# Designing a minibinder for a Mucilaginibacter DUF1569 protein

The target is a DUF1569 domain-containing protein from Mucilaginibacter.

Target sequence: MKSIFNTDNNAEIINRINQLSAISPAQWGSMDCAQMMAHCQLAMNMAFGNTKASRHWIGVLFGQIAKRRILKVKQLDRHMPAFVTLRVTDDCDFETEKRKFITIIQLALQKGEAGLVKYPHPYFGTFKSGEWAQLNWKHLDHHLRQFGA

Starting binder sequence: VDEFEDPMDGFDSSPEAIEAFLAFLDILGLSDLRKAYRILKAEYDALVRRHHHHSSSSSSSSSSDDDDKDMLDFFLRMLRKIADAIADYEAKQ

Predicted complex (target, then binder):
């Protein structure tokens, strides 16, 4: 399984981000490219404890089912929901968001898996060793594919 | 505006929450859909019992009754969405 905590895989993600432009078309969903990059940053900031996250009722009830499905599939489905706490509706500046996104990906490699929070994911609950890294990769890969990268 | 959202927030019945829930159902197989139905039905039944107990008090006609009714209506709608997803899945067999 690929991981942003692997040097080659981390470089792959940065190279894919560099393929994006302000006008890269979404292949599905309603976000533009800058909004997608901001959305991925929100998920990364939550994963590293830079923003507070609380449990969602969907996660309390269905989180173990959802986690099992997400970890089993190679790629996330095109209809994968944007969680309400990670929603981006504001106008975003492409160059600002691209720079911030590359920076947080580089920082993730420096921190390593040990930098991930130990408390439960708002939706998926508590992760075992390596599971958060798997979700993170699938989420990044999903959104880069969303914009043809 | 977002600052006026219900402070009892473990629970979100917005159109966005419905869309997220429907998308979540789309990634489930049949056995997981049936499991999700049982889980939500159990929570609905518990909420019905809690609502019944609260409405027996003299202040039960207040805005808290309306909130409980809205939660019950939302859960019923979500149970129907799961049942529809199961039926669609079985129709493809």

However plausible they look, the structures and binding effects described here are computed predictions, not measurements.

1. What happens when the binder changes phenylalanine 11 to glutamate, phenylalanine 24 to isoleucine and isoleucine 39 to lysine? Prediction: This variant is expected to bind worse than the starting design. Originally, Phe11 rests against the target's Trp57, Phe24 against its Phe62 and Ala66, and Ile39 against its Leu61 and Phe62. The variant cannot be placed reliably, but bringing charges to such a greasy surface is a plausible cost.

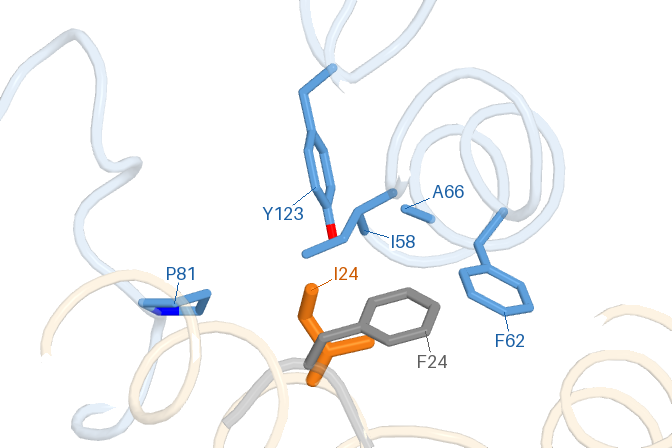
Phenylalanine 24 to isoleucine, overlaid on the earlier pose, with the old side chain gray, the new one orange and target residues, including Phe62 and Ala66, blue. Here and below, any dashes link polar atoms that lie close in one sampled model; the text goes by what most predictions agree on, which may be fewer bonds.

2. How does the starting design respond to aspartate 6 to glutamate and alanine 20 to leucine? Prediction: Its computed affinity is much higher, and both edits are kept. In the binder's first helix, Ala20 only grazes the target's Pro81 and Ala82, whereas Leu20 lies against its Ile58 and Phe83. Glu6, in a loop, gains only glancing contacts. The binder shifts, giving up some contacts while its Asp12 gains a hydrogen bond to the target's His56. Leucine probably fills hydrophobic space that alanine leaves empty, though neither edit is tested alone.

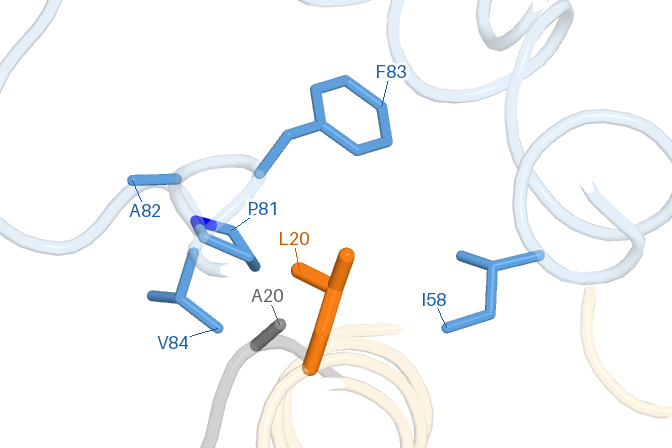
Alanine 20 to leucine, beside the target's Ile58, Pro81 and Phe83.

3. What about glycine 10 to leucine with phenylalanine 24 to threonine? Prediction: Modelled binding is about level with the best design so far, so neither edit is adopted. Position 10 trades a backbone hydrogen bond with the target's Arg55 for packing against that residue and Trp57. Position 24 exchanges broad hydrophobic contact for a hydrogen bond to the target's Tyr123. The binder moves, and its gains and losses may cancel.

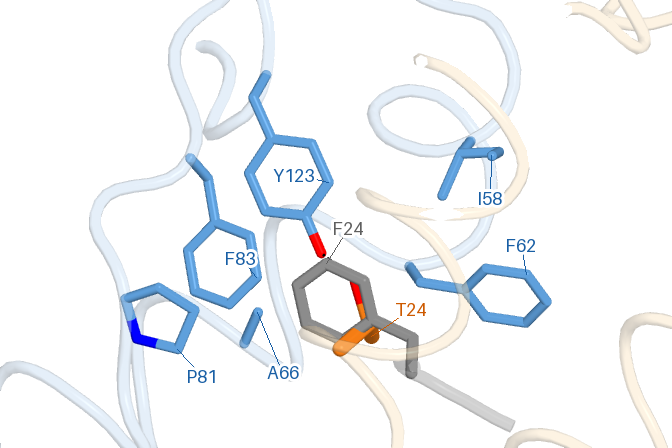
Phenylalanine 24 to threonine, among the target's Ile58, Phe62, Phe83 and Tyr123.

4. What follows from methionine 8 to leucine and glutamate 19 to arginine? Prediction: The pair is expected to hurt and is dropped. Met8 reaches the target's Trp57 and Val60, but Leu8 keeps only Val60. Glu19 forms a salt bridge with the target's Arg87, while Arg19 finds no lasting partner, as might be expected when like charges face each other.

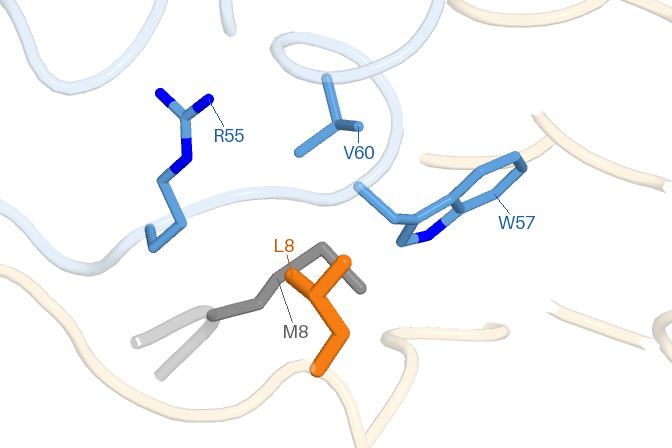
Methionine 8 to leucine, near the target's Arg55, Trp57 and Val60.

5. How do proline 7 to alanine, aspartate 12 to serine and glycine 29 to isoleucine fare? Prediction: Computed binding is much weaker, and these loop edits are discarded. Asp12 hydrogen-bonds to the target's His56 and Trp57, whereas Ser12 merely brushes Trp57. Ala7 picks up that tryptophan, and position 29 stays marginal. As the pose changes, the binder's Leu20 loses the target's Phe83, so disturbing a loop may unsettle the helix too.

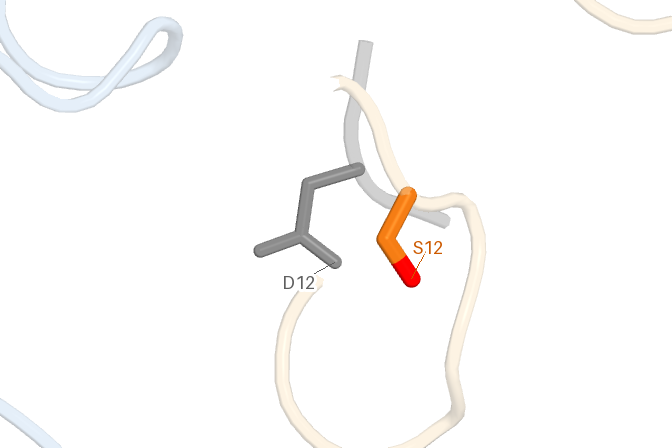
Aspartate 12 to serine, with the earlier binder overlaid on the new pose.

6. What comes of alanine 23 to glutamate, phenylalanine 24 to threonine and glycine 29 to valine? Prediction: The variant is expected to bind better and becomes the best design so far. Glu23 retains contact with the target's Pro81 and adds hydrogen bonds to the backbone of its Phe83 and Val84. In the shifted pose, Thr24 touches the target's Phe62 and hydrogen-bonds to its Tyr123, while Val29 leans on its Arg69. Threonine brings no net gain in variant 3, which suggests that its companions matter here.

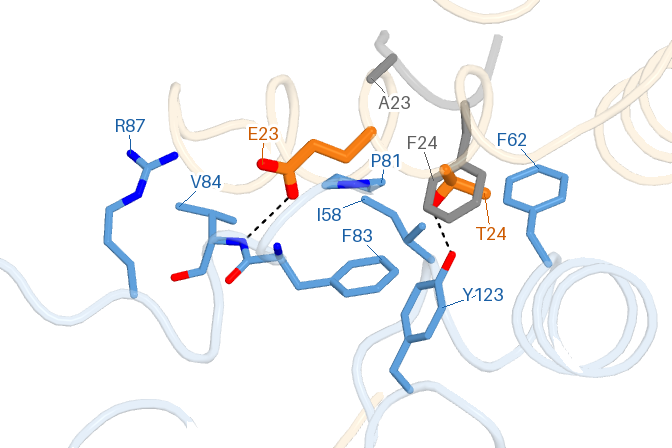
Phenylalanine 24 to threonine and alanine 23 to glutamate, with the target's Phe62, Phe83, Val84 and Tyr123.

7. What if the edits are glutamate 6 to tryptophan, leucine 20 to proline and glutamate 23 to aspartate? Prediction: Modelled affinity is much lower, and none is kept. No dependable pose emerges. Leu20 normally nestles among the target's His56, Ile58, Phe83, Val84 and Tyr123, and proline could both shrink that contact and disrupt the helix. The shorter Asp23 might also miss the target backbone that Glu23 reaches.

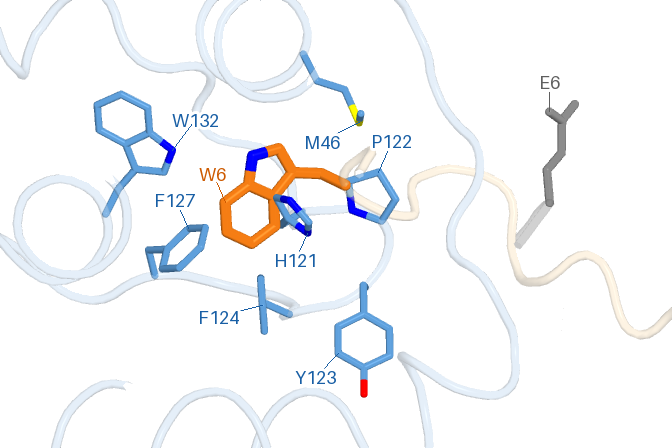
Glutamate 6 to tryptophan, overlaid on the earlier pose, with the target's His121, Pro122 and Tyr123.

8. Do aspartate 12 to glutamate and phenylalanine 21 to tyrosine make a difference? Prediction: They are expected to hurt badly and are set aside. Glu12 keeps the backbone hydrogen bond with the target's Trp57 but loses the bond to its His56. Tyr21 still meets the target's Phe62 and adds its Ile58 as the binder shifts. The longer acid may fit poorly, or the new hydroxyl may be costly to bury.

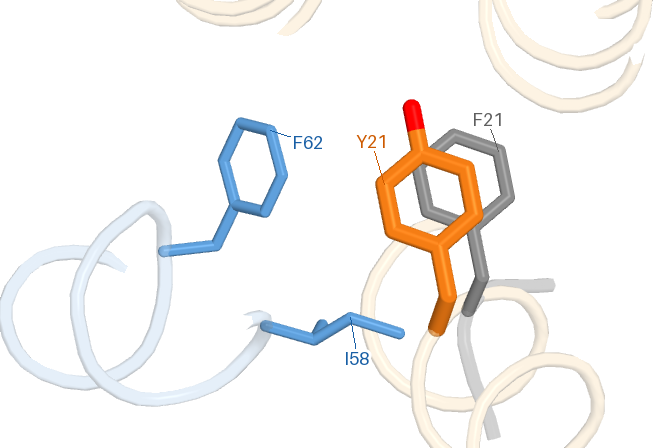
Phenylalanine 21 to tyrosine, next to the target's Ile58 and Phe62.

9. Where do proline 7 to aspartate and glutamate 23 to valine lead? Prediction: Computed affinity is lower, so the best design so far stands. Position 7 only skims the target either way. Val23 contacts the target's Met80 and Pro81, but its side chain cannot replace glutamate's hydrogen bonds to the backbone of Phe83 and Val84, a likely source of the loss.

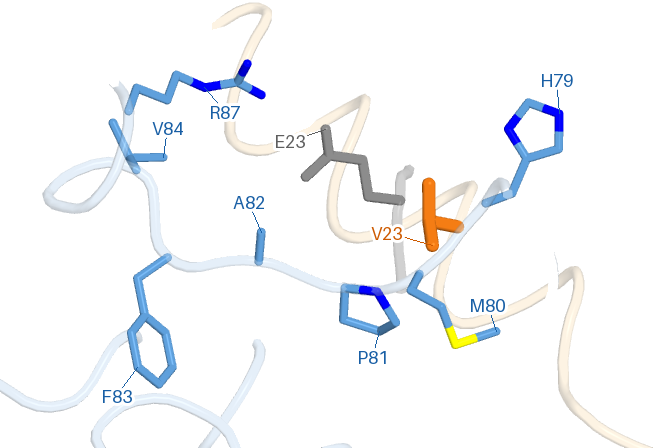
Glutamate 23 to valine, alongside the target's Met80, Pro81, Phe83 and Val84.

10. What is the effect of glutamate 3 to tyrosine, proline 7 to threonine and leucine 20 to tryptophan? Prediction: Much weaker binding is expected, and the variant is dropped. The binder's Glu3 and Pro7 have little contact to lose, but its Leu20 is well surrounded. Tryptophan may be too bulky for that site, though there is no trustworthy pose to confirm it.

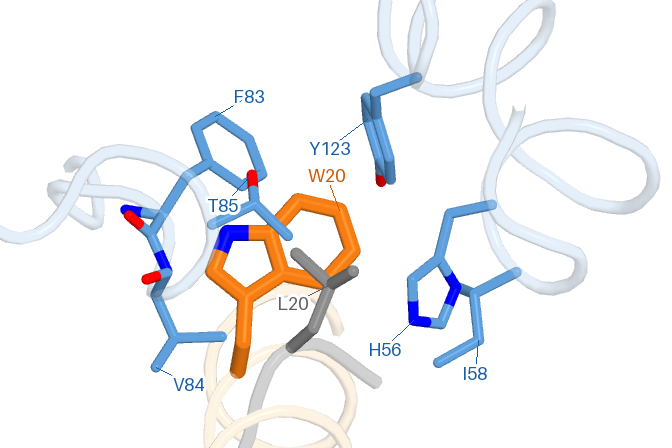
Leucine 20 to tryptophan, overlaid on the earlier pose among the target's His56, Ile58, Phe83 and Tyr123.

11. How does the binder take phenylalanine 11 to tyrosine, threonine 24 to tyrosine and alanine 36 to aspartate? Prediction: It is expected to bind far worse, so nothing carries forward. Beforehand, Phe11 touches the target's Trp57, and Thr24 and Ala36 both touch its Phe62. The variant's placement is uncertain, but Asp36 would bring charge to a hydrophobic patch, and Tyr24 could forfeit threonine's hydrogen bond to the target's Tyr123.

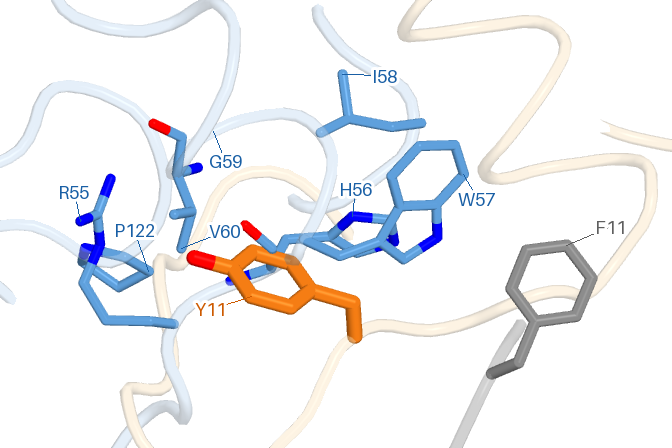
Phenylalanine 11 to tyrosine, overlaid on the earlier pose near the target's His56, Trp57 and Ile58.

12. What results from glycine 10 to leucine with isoleucine 39 to valine? Prediction: Modelled binding is stronger, and both edits join the best design so far. Gly10 has no stable contact at this stage, while Leu10 lies against the target's Arg55 and Trp57. In the second helix, Val39 keeps the target's Leu61 but releases its Phe62. The binder's Met8 also loses the target's Trp57, and Asp12 its hydrogen bond to the target's His56. Leucine's packing may outweigh these losses, although variant 3 suggests that any benefit depends on context.

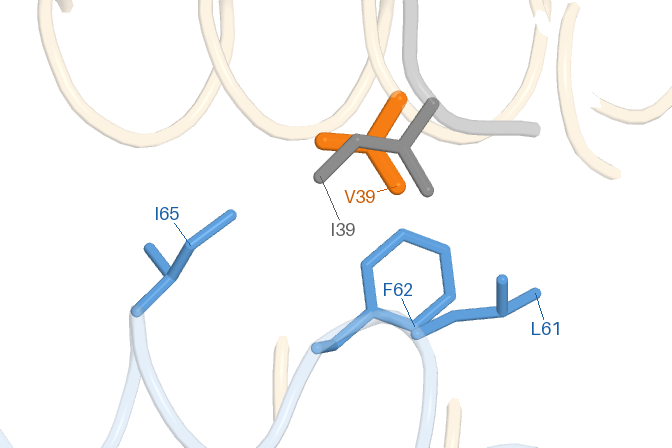
Isoleucine 39 to valine, facing the target's Leu61, Phe62 and Ile65.

13. What do proline 7 to alanine, aspartate 12 to proline and aspartate 26 to serine bring? Prediction: Expected affinity is lower, and the edits are not retained. Pro7 now sits on the target's Val60 and Leu61, while Ala7 moves to its Trp57. Pro12 loses the backbone hydrogen bond to that tryptophan, perhaps because proline has no amide hydrogen, and Ser26 hardly reaches the target. The binder's Glu3 and Phe4 gain contacts but its Leu10 loses its packing, suggesting a less favorable loop arrangement.

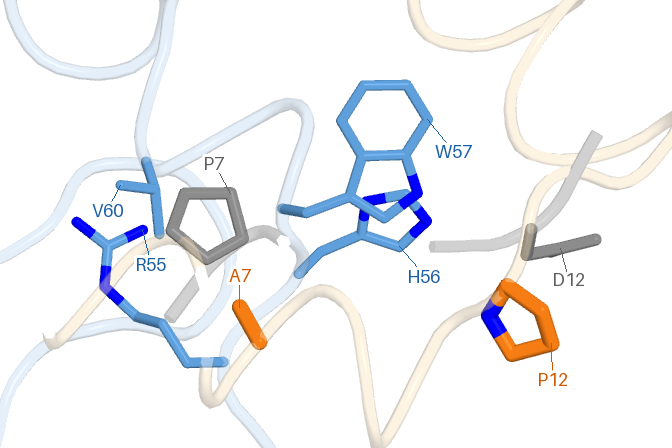
Proline 7 to alanine and aspartate 12 to proline, with the earlier binder overlaid on the new pose near the target's Arg55, His56, Trp57 and Val60.

14. How about proline 7 to alanine, alanine 17 to asparagine and aspartate 70 to serine? Prediction: This combination is expected to hurt considerably and is discarded. Ala7 and Asn17 both settle against the target's Trp57, and position 70 remains out of contact. The binder's Lys35 and Ala36 lose the target's Ile65 and Phe62, respectively. These mixed changes do not readily explain so large a drop.

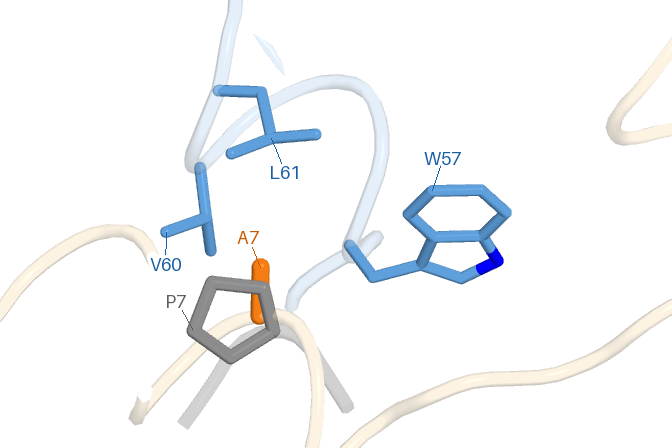
Proline 7 to alanine, beside the target's Trp57, Val60 and Leu61.

15. What happens with aspartate 12 to asparagine, leucine 28 to isoleucine and phenylalanine 75 to serine? Prediction: Computed binding is far weaker, and the best design so far is unchanged. Before the edits, Asp12 hydrogen-bonds to the target's Trp57, Phe75 rests against it from the third helix, and Leu28 meets the target's Ile65. With no reliable pose the cause is unclear, but removing the Phe75 ring could cost hydrophobic contact and loosen the binder's fold.

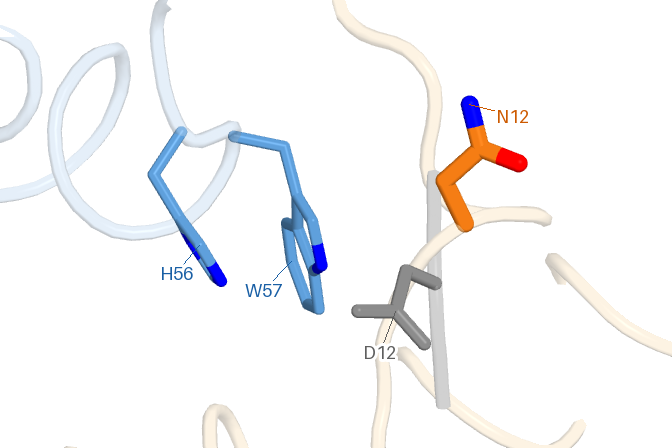
Aspartate 12 to asparagine, overlaid on the earlier pose by the target's His56 and Trp57.

The best design overall is variant 12, which combines the edits of variants 2, 6 and 12 and is predicted to bind far better than the start.

Final binder sequence: VDEFEEPMDLFDSSPEAIELFLETLDILVLSDLRKAYRVLKAEYDALVRRHHHHSSSSSSSSSSDDDDKDMLDFFLRMLRKIADAIADYEAKQ

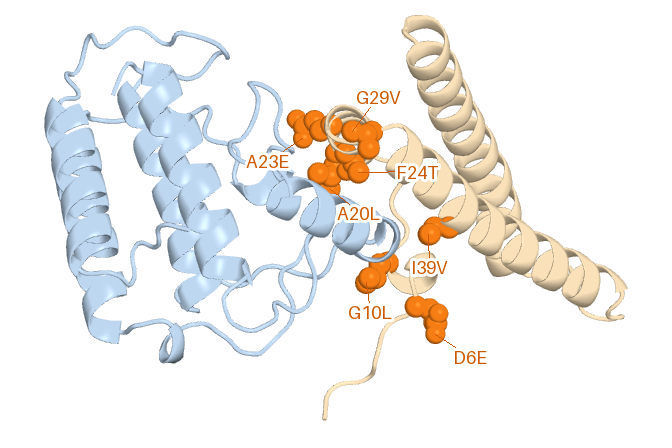
The final complex, with the target pale blue, the binder pale orange and side chains that differ from the start as orange spheres.

The predictions favor a binder that covers the target's hydrophobic surface. Its Leu10, Phe11, Phe74 and Phe75 gather around the target's Trp57, while its Pro7, Phe21, Leu28, Ala36, Val39 and Leu40 cover the target's Leu61, Phe62 and Ile65. Binder position 20 appears to want a medium-sized hydrophobic side chain, with leucine fitting against the target's Ile58, Phe83 and Tyr123.

The favored polar residues have specific partners. The binder's Asp12 makes a backbone hydrogen bond with the target's Trp57, Thr24 offers a hydroxyl to the target's Tyr123, and Glu19 and Glu23 both pair with the target's Arg87 in the final model.

Because edits come in groups, individual blame is tentative. Still, the predictions favor keeping the binder's Asp12 and Phe75 and the glutamates at 19 and 23, and avoiding proline or tryptophan at 20, tyrosine at 21, and charges at 11, 36 and 39.